Biochemist: Which surface of the target does this antibody Fv cover?

Structural biologist: Mainly one exposed, highly charged helix and the edge of a neighbouring sheet on small ribosomal subunit protein bS6 from Sediminispirochaeta. Every structure and binding effect here is computed rather than measured.

Biochemist: These are the sequences, numbered sequentially along each chain.

Target: MRTYELTTIFKMSDEEFSKGKEFVSAELEKAGATIKSQEDKGIREFAYPIKKEKRGRYLYLETELNPAKVIDLERAFLLSDSVLKFLFVKKES

Starting design: VH: QVQLQQPGAELVKPGASVKLSCKASGYDFDYLYMHWVKQRPGRGLEWIGRIWPRDGWTKYNEKFKSKATLTVDKPSSTAYMQLSSLTSEDSAVYYCARVKSLLIYRIDYWGQGTTVTVSS VL: QAVVTQESALTTSPGETVTLTCRSSTGAVTEGYYANWVQEKPDHLFTGLIGGTSNRVPGVPARFSGSLIGNKAALTITGAQTEDEAIYFCALRHGGLTVFGGGTKLTVL

The two are predicted to dock like this:
């Protein structure tokens, strides 16, 4: 188990943001992850459109998970219509 | 409005199986866990398990792993629980309940329950 | 196996503040137990009140609040009403499993 910082970006509407959070939460739980904290970073404009969106809502997560599961999570997020963009960063400590 | 609709009663024979339904409306069924709970008089509430409707991923209380099978039908927004090899111990009220999961495990909406009676 | 313990019965009066508690056999109840409070009224009518310790379900009256007090989860009803007479269950999440308490019968005289 290692700690990761996970930034996720969703569509801005309350409905789409909620659906995206539930999707990410369920995929993390399926991977055996523990969500340590979350922070709604708010809406930000993109330099270029992402999946035809000019803005997105950012959610920052700290999560503990098995590093072997990260690639499976990345594949699930890439295939999702609920997640515009994501980034896993391993937290060194 | 969020609603979870369950049939009121099922009368079944010992050794048979029964499939209980829970029809959801008023929200996006695929994106929220559905939980199942057993209530017997004087025994309180027992958590049976839950299913994530988007892909059918389940988790069970160890006590119910050989008794209960959880499934969904996404097009009809309906969750199912099949109870097998029924005995008098299975006579109870069974509820479905919706749960919000990201850092808030909140059991927010309940069905009215199905009373299962296993005749002796 | 975790055992979740609640008061079996409490009595209060309209307008009074009452607090129900929820203890785990595994140790102090923390935010990571995601304490839930659920109300049961006659004819098996279950209503979610609170989850994640203090997160109120939309539409639940503000007189219901959730917190951690000492080593326990707590449900506080500030200004109890006669309609609050019910059985209140807590639920704690352990290792992806949910464990219910035995329930507290609240009488409002």
């Amino acid at each position: 188990m290692r700690t990761y910082e996970l930034t996720t970006i969703f569509k801005m509407s309350d409905e789409e943001f909620s659906k995206g959070k539930e999707f990410v939460s369920a995929e993390l739980e399926k991977a055996g992850a523990t969500i340590k904290s979350q922070e709604d970073k708010g809406i930000r404009e993109f330099a270029y459109p992402i999946k035809k969106e000019k803005r997105g809502r950012y959610l920052y997560l700290e999560t503990e998970l098995n590093p072997a599961k990260v690639i499976d999570l990345e594949r699930a997020f890439l295939l999702s219509d609920s997640v515009l963009k994501f980034l896993f960063v391993k937290k060194e400590s | 409005q969020v609603q979870l609709q369950q049939p009121g009663a099922e009368l079944v024979k010992p050794g048979a199986s029964v499939k209980l339904s829970c029809k959801a409306s008023g929200y996006d069924f695929d994106y929220l866990y559905m939980h199942w709970v057993k209530q017997r008089p004087g025994r309180g509430l027992e958590w049976i398990g839950r299913i994530w409707p988007r892909d059918g991923w389940t988790k069970y209380n160890e006590k119910f792993k050989s008794k209960a099978t959880l499934t969904v039908d996404k097009p009809s927004s309906t969750a199912y629980m099949q109870l097998s090899s029924l005995t008098s111990e299975d006579s109870a009220v069974y509820y479905c309940a919706r749960v919000k999961s990201l850092l808030i495990y909140r059991i927010d909406y309940w069905g009215q329950g199905t009373t299962v009676t296993v005749s002796s | 196996q975790a055992v979740v313990t609640q008061e079996s019965a409490l009595t209060t009066s309209p307008g009074e503040t009452v607090t129900l508690t929820c203890r785990s056999s595994t140790g102090a109840v923390t935010e990571g137990y995601y304490a839930n409070w659920v109300q049961e009224k006659p004819d098996h009518l279950f209503t979610g009140l609170i989850g994640g310790t203090s997160n109120r379900v939309p539409g639940v009256p503000a007189r219901f609040s959730g917190s951690l007090i000492g080593n326990k989860a707590a449900l506080t009803i500030t200004g109890a009403q006669t309609e609050d007479e019910a059985i209140y269950f807590c639920a704690l999440r352990h290792g992806g499993l949910t464990v219910f308490g035995g329930g507290t019968k609240l009488t409002v005289l």

Residues marked VH or VL are the binder's, and unmarked ones are the target's. To begin, VL Gly32 in CDR-L1 has no lasting contact with the target. Is G32R likely to make the binder stickier?

Structural biologist: No, likely unchanged. The arginine reaches Thr34, but that peripheral contact seems to add little. The starting sequence remains the working design.

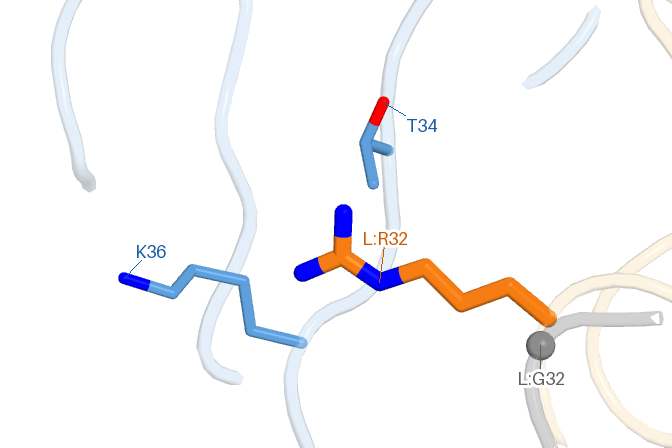
VL G32R near Thr34 and Lys36, with the old side chain in gray, the new one in orange and target residues in blue. Only one of the repeated predictions is pictured each time, with dashes for its possible hydrogen bonds; the discussion ignores those that don't recur across predictions.

Biochemist: In CDR-H3, VH Ser101 hydrogen-bonds to Glu22 and Ser25, and VH Tyr105 to Glu29. Is binding better after S101K with Y105R?

Structural biologist: It's predicted to be worse, and the variant can't be placed reliably. Positive charges might seem to suit those glutamates, but long side chains may disrupt the existing hydrogen bonds. Neither mutation can be blamed alone.

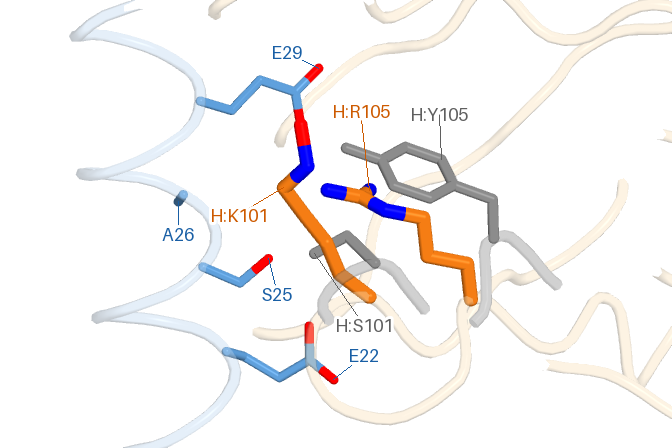
VH S101K and Y105R with Glu22, Ser25, Ala26 and Glu29.

Biochemist: VH Asp55 in CDR-H2 forms a salt bridge with Lys30 but lies near the like charge of Glu27. Does D55Y weaken binding?

Structural biologist: Yes, greatly, in the prediction, and no dependable pose emerges. I infer that the salt bridge outweighs the repulsion, or that the ring doesn't fit.

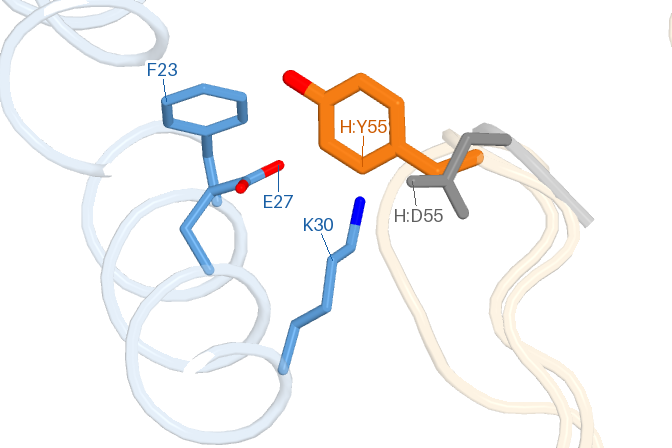
VH D55Y, laid onto the earlier design's pose, with Phe23, Glu27 and Lys30.

Biochemist: VH Tyr31 in CDR-H1 rests against Lys19 and hydrogen-bonds to Ser82. Is Y31Q likely to make the binder stickier?

Structural biologist: No, likely far less sticky, with the binding geometry left uncertain. Glutamine can still hydrogen-bond, but it probably can't replace a flat ring against the lysine's hydrocarbon stem.

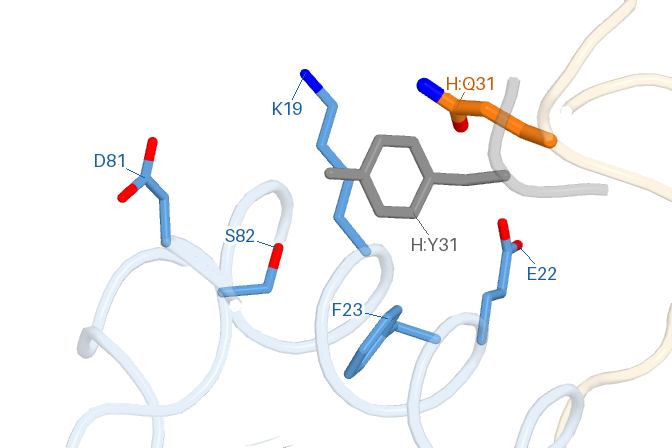
VH Y31Q with Lys19, Glu22, Phe23, Asp81 and Ser82.

Biochemist: VH Arg50 in CDR-H2 makes a salt bridge with Glu29. Is binding better after R50D, or not?

Structural biologist: It's computed to be much worse, and there is no trustworthy pose. The reversal presumably trades attraction for repulsion, in a spot where VL Arg93 also pairs with Glu29.

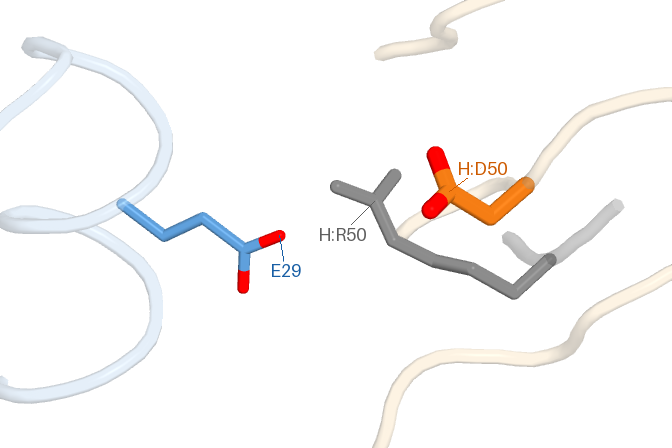
VH R50D with Glu29.

Biochemist: VH Leu103 in CDR-H3 lies against Ile35, Ser37 and Gln38 at the sheet's edge. Does L103A weaken binding?

Structural biologist: No, predicted binding looks unaffected. Alanine touches only Gln38, which suggests that the leucine's other contacts contribute little. Leucine stays in the working design.

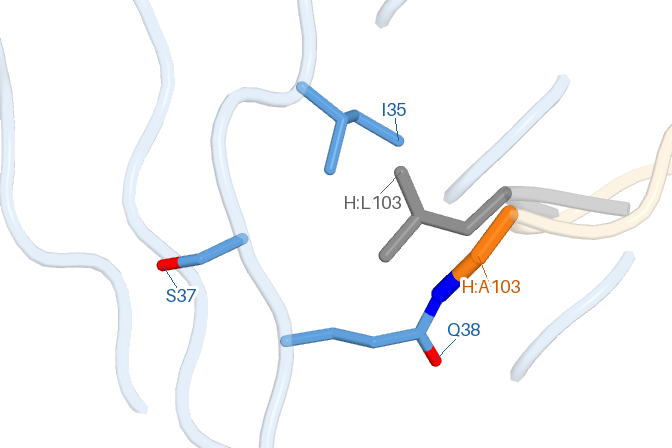
VH L103A with Ile35, Ser37 and Gln38.

Biochemist: VH Leu32 in CDR-H1 leans on Glu22. Is L32F likely to make the binder stickier?

Structural biologist: No, likely less sticky. Phenylalanine meets the same glutamate and nothing new. The contacts don't explain the loss, though the larger ring may crowd the loop.

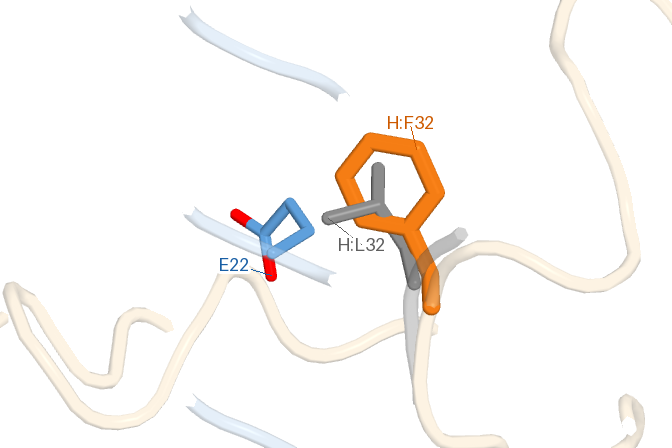
VH L32F with Glu22.

Biochemist: Back to VH Leu103, against Ile35, Ser37 and Gln38. Is binding better after L103Y?

Structural biologist: No, it's modelled as worse. Tyrosine keeps Ile35 and Gln38, loses Ser37 and gains no hydrogen bond. Its hydroxyl may be hard to accommodate without a partner.

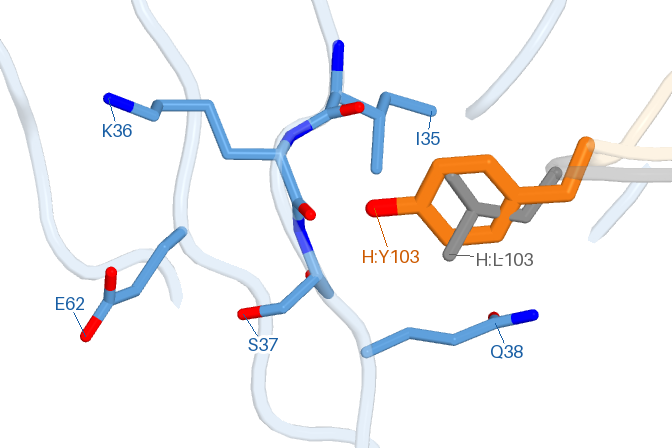
VH L103Y with Ile35, Lys36, Ser37, Gln38 and Glu62.

Biochemist: Now VH Tyr31 again, with its contacts to Lys19 and Ser82. Does Y31E weaken binding?

Structural biologist: Yes, predicted binding falls sharply, and the pose is unreliable. Glutamate could in principle pair with Lys19, but Glu22 and Asp81 are also nearby. Since neutral glutamine fares badly too, losing the ring is the simpler explanation.

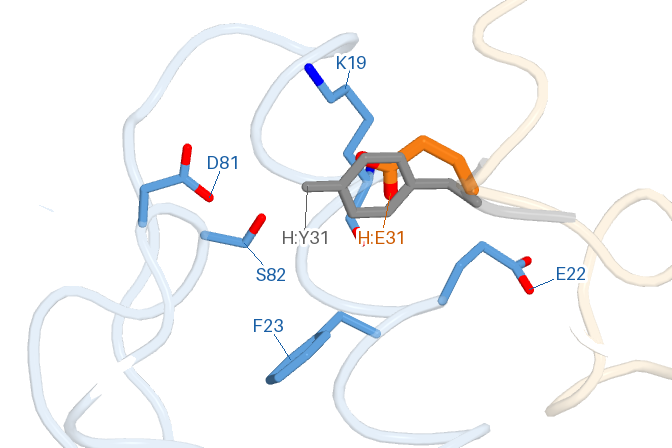
VH Y31E, laid onto the earlier design's pose, with Lys19, Glu22, Phe23, Asp81 and Ser82.

Biochemist: This variant combines VH L103F with VL G96Q. The leucine touches Ile35, Ser37 and Gln38, while the glycine, in CDR-L3, has no stable contact. Is the pair likely to make the binder stickier?

Structural biologist: Yes, likely stickier, and this becomes the working design. VH Phe103 settles between helix and sheet, against Lys21, Ser25, Ile35, Gln38, Leu59 and Leu61. That partly greasy recess may welcome a plain ring more than tyrosine's polar tip. VL Gln96 hydrogen-bonds to the Glu29 backbone and touches the target's Gly32.

Elsewhere, VH Lys100 gains a salt bridge with Glu22, and VH Tyr33 shifts its hydrogen bond from Glu29 to the Ala26 backbone. The credit can't be divided between the two mutations.

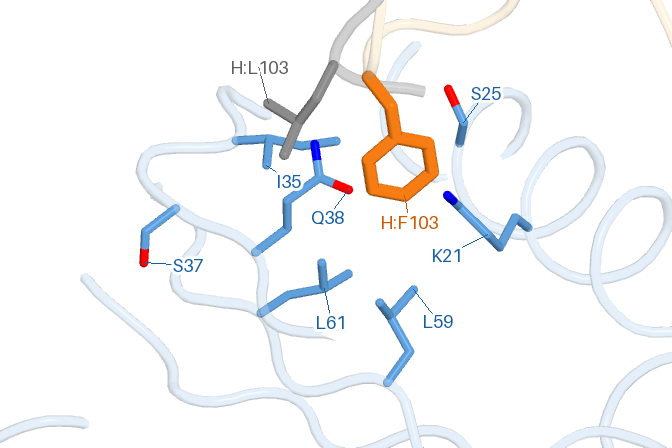
VH L103F with Lys21, Ser25, Ile35, Ser37, Gln38, Leu59 and Leu61.

Biochemist: Besides that hydrogen bond, VH Tyr33 in CDR-H1 now rests on Ala26 and Glu29. Is binding better after Y33F, or not?

Structural biologist: Not better; it's predicted to be about the same. The ring keeps both contacts without the hydrogen bond, and VH Tyr31 picks up Glu22. The hydroxyl seems dispensable, but the working design keeps it.

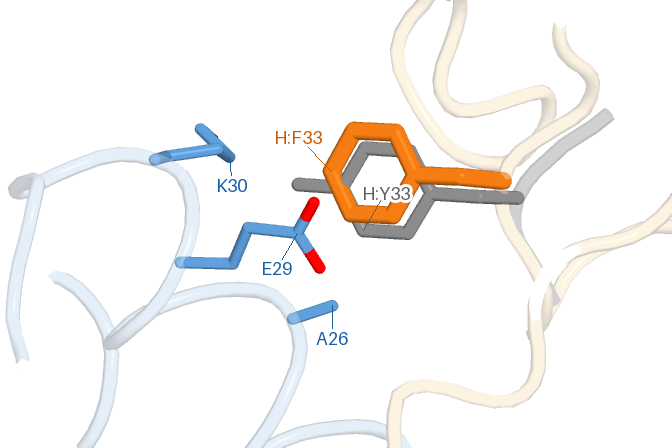
VH Y33F with Ala26, Glu29 and Lys30.

Biochemist: VH Phe103 occupies the recess between helix and sheet. Does F103R weaken binding?

Structural biologist: Yes, according to the prediction. Arginine retains only Ile35 and Gln38, and a new hydrogen bond from VH Trp52 to Glu27 doesn't compensate. A charged tip probably suits Leu59 and Leu61 poorly. With VL Gln96 unchanged, this supports a contribution from the phenylalanine itself.

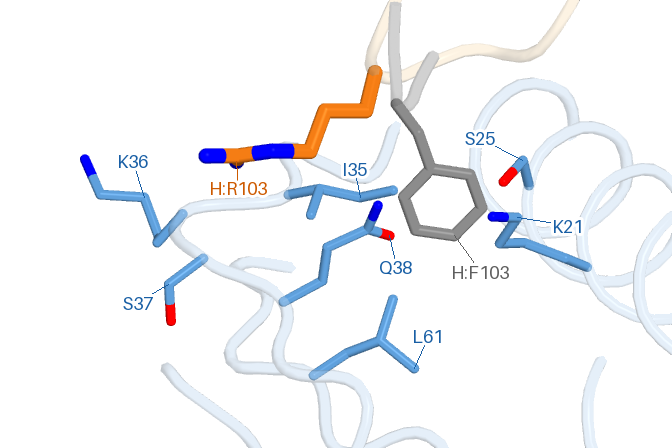
VH F103R with Lys21, Ser25, Ile35, Lys36, Ser37, Gln38 and Leu61.

Biochemist: VH Arg50 lies against Glu29 and pairs with its charge, while VH Ser101 hydrogen-bonds to Glu22 through both backbone and side chain. Is R50W with S101R likely to make the binder stickier?

Structural biologist: No, likely less sticky. Tryptophan still touches Glu29, and VH Arg101 takes over the salt bridge while bonding to Ser25. But VH Lys100 loses its salt bridge with Glu22, and VH Leu102 loses Ile35 and its backbone bond to Ser25. Moving the charge may disturb CDR-H3, though the two mutations can't be judged separately.

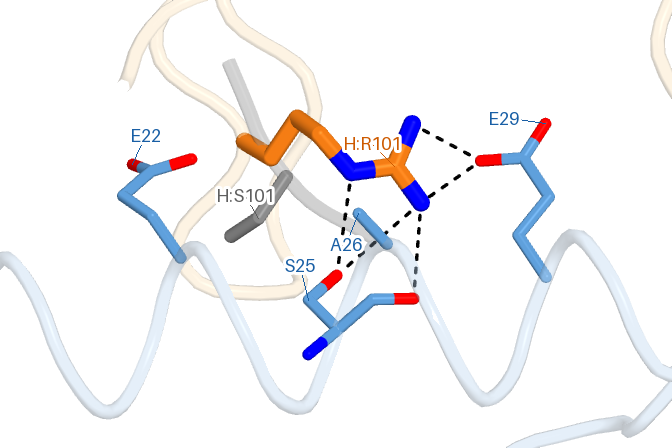
VH S101R with Glu22, Ser25, Ala26 and Glu29.

Biochemist: Take VH Ser101 alone, with those bonds to Glu22. Is binding better after S101G?

Structural biologist: Better, yes, in the prediction, so it joins the working design. Glycine keeps only the backbone bond to Glu22, so the contacts don't explain the gain. Its small size or flexibility may help the loop settle against the helix, which would fit the poorer variants carrying lysine or arginine here.

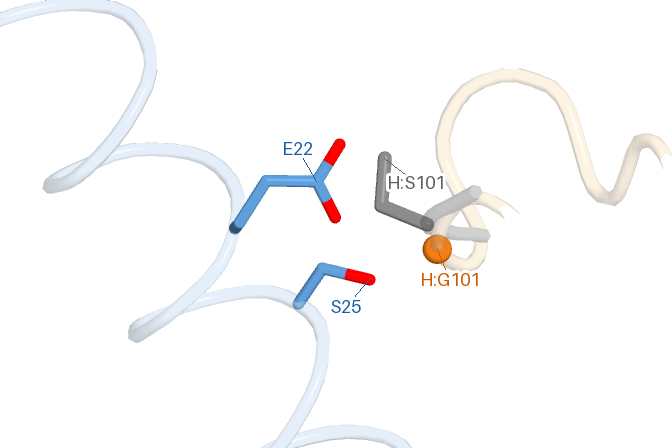
VH S101G with Glu22 and Ser25.

Biochemist: VL Arg93 in CDR-L3 touches Glu29 and forms a salt bridge with it. Does R93D weaken binding?

Structural biologist: Yes, the computed loss is large. Aspartate holds no lasting contact with the target, and although VH Trp52 gains a hydrogen bond to Glu27, it isn't enough. As with VH R50D, an acid facing Glu29 is probably repelled.

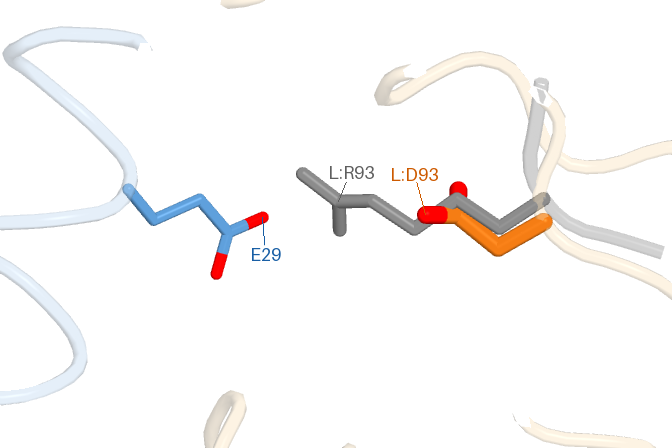
VL R93D with Glu29.

Biochemist: VH Tyr33 still rests on Ala26 and Glu29 and bonds to the Ala26 backbone. With VH Gly101 in place, is Y33F likely to make the binder stickier?

Structural biologist: Yes, likely stickier, and it's carried forward. Phenylalanine keeps both ring contacts, and VH Trp57 regains a contact with Glu29 that the starting design has. The same mutation is neutral alongside VH Ser101, so its benefit may depend on how CDR-H3 sits, although the contacts don't establish that.

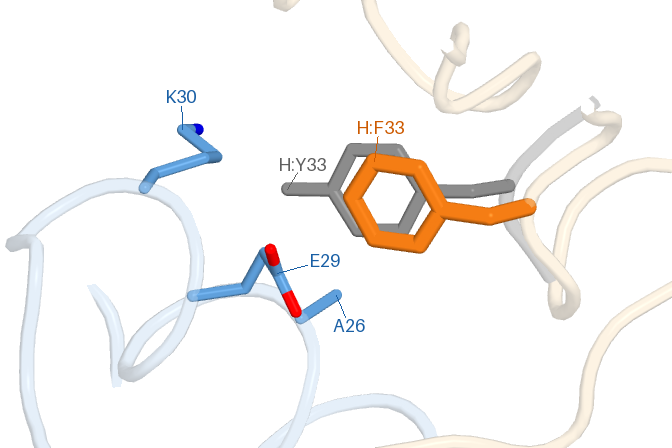
VH Y33F with Ala26, Glu29 and Lys30.

Biochemist: Which design is best overall?

Structural biologist: The one with VH Y33F, S101G and L103F plus VL G96Q. It is predicted to bind far better than the start, with a confidently modelled interface.

Final design: VH: QVQLQQPGAELVKPGASVKLSCKASGYDFDYLFMHWVKQRPGRGLEWIGRIWPRDGWTKYNEKFKSKATLTVDKPSSTAYMQLSSLTSEDSAVYYCARVKGLFIYRIDYWGQGTTVTVSS VL: QAVVTQESALTTSPGETVTLTCRSSTGAVTEGYYANWVQEKPDHLFTGLIGGTSNRVPGVPARFSGSLIGNKAALTITGAQTEDEAIYFCALRHGQLTVFGGGTKLTVL

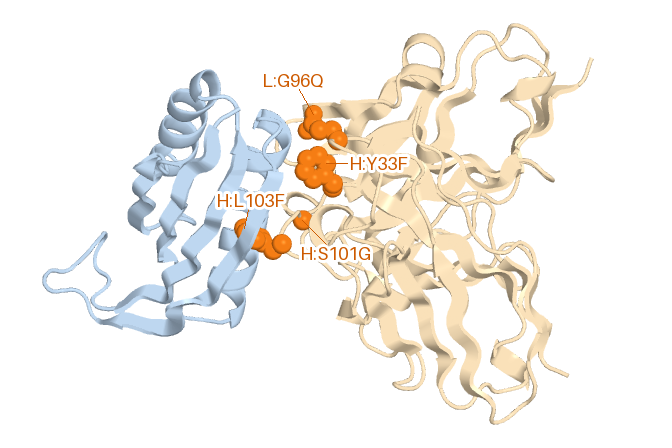
The whole final complex, with the target in pale blue, the binder in pale orange and side chains that differ from the start as orange spheres.

Biochemist: So what does this target want from a binder?

Structural biologist: The predictions favor charge pairing along the helix: arginines at VH 50 and VL 93 for Glu29, and aspartate at VH 55 for Lys30. They favor rings too, with tyrosine at VH 31 against Lys19 and phenylalanine at VH 103 reaching Leu59 and Leu61. Glycine is preferred at VH 101 and, alongside it, phenylalanine at VH 33 over Ala26. Glutamine at VL 96 reaches the Glu29 backbone, though its separate value is unknown. VH Trp52 and Trp57 also cover the helix, but no variant tests them.

The predictions argue against acids facing Glu29, giving up the ring at VH 31 or the salt bridge at VH 55, a bulkier residue at VH 32, and a polar or charged tip at VH 103. Long basic side chains at VH 101 also look unpromising, though they appear only in paired mutations.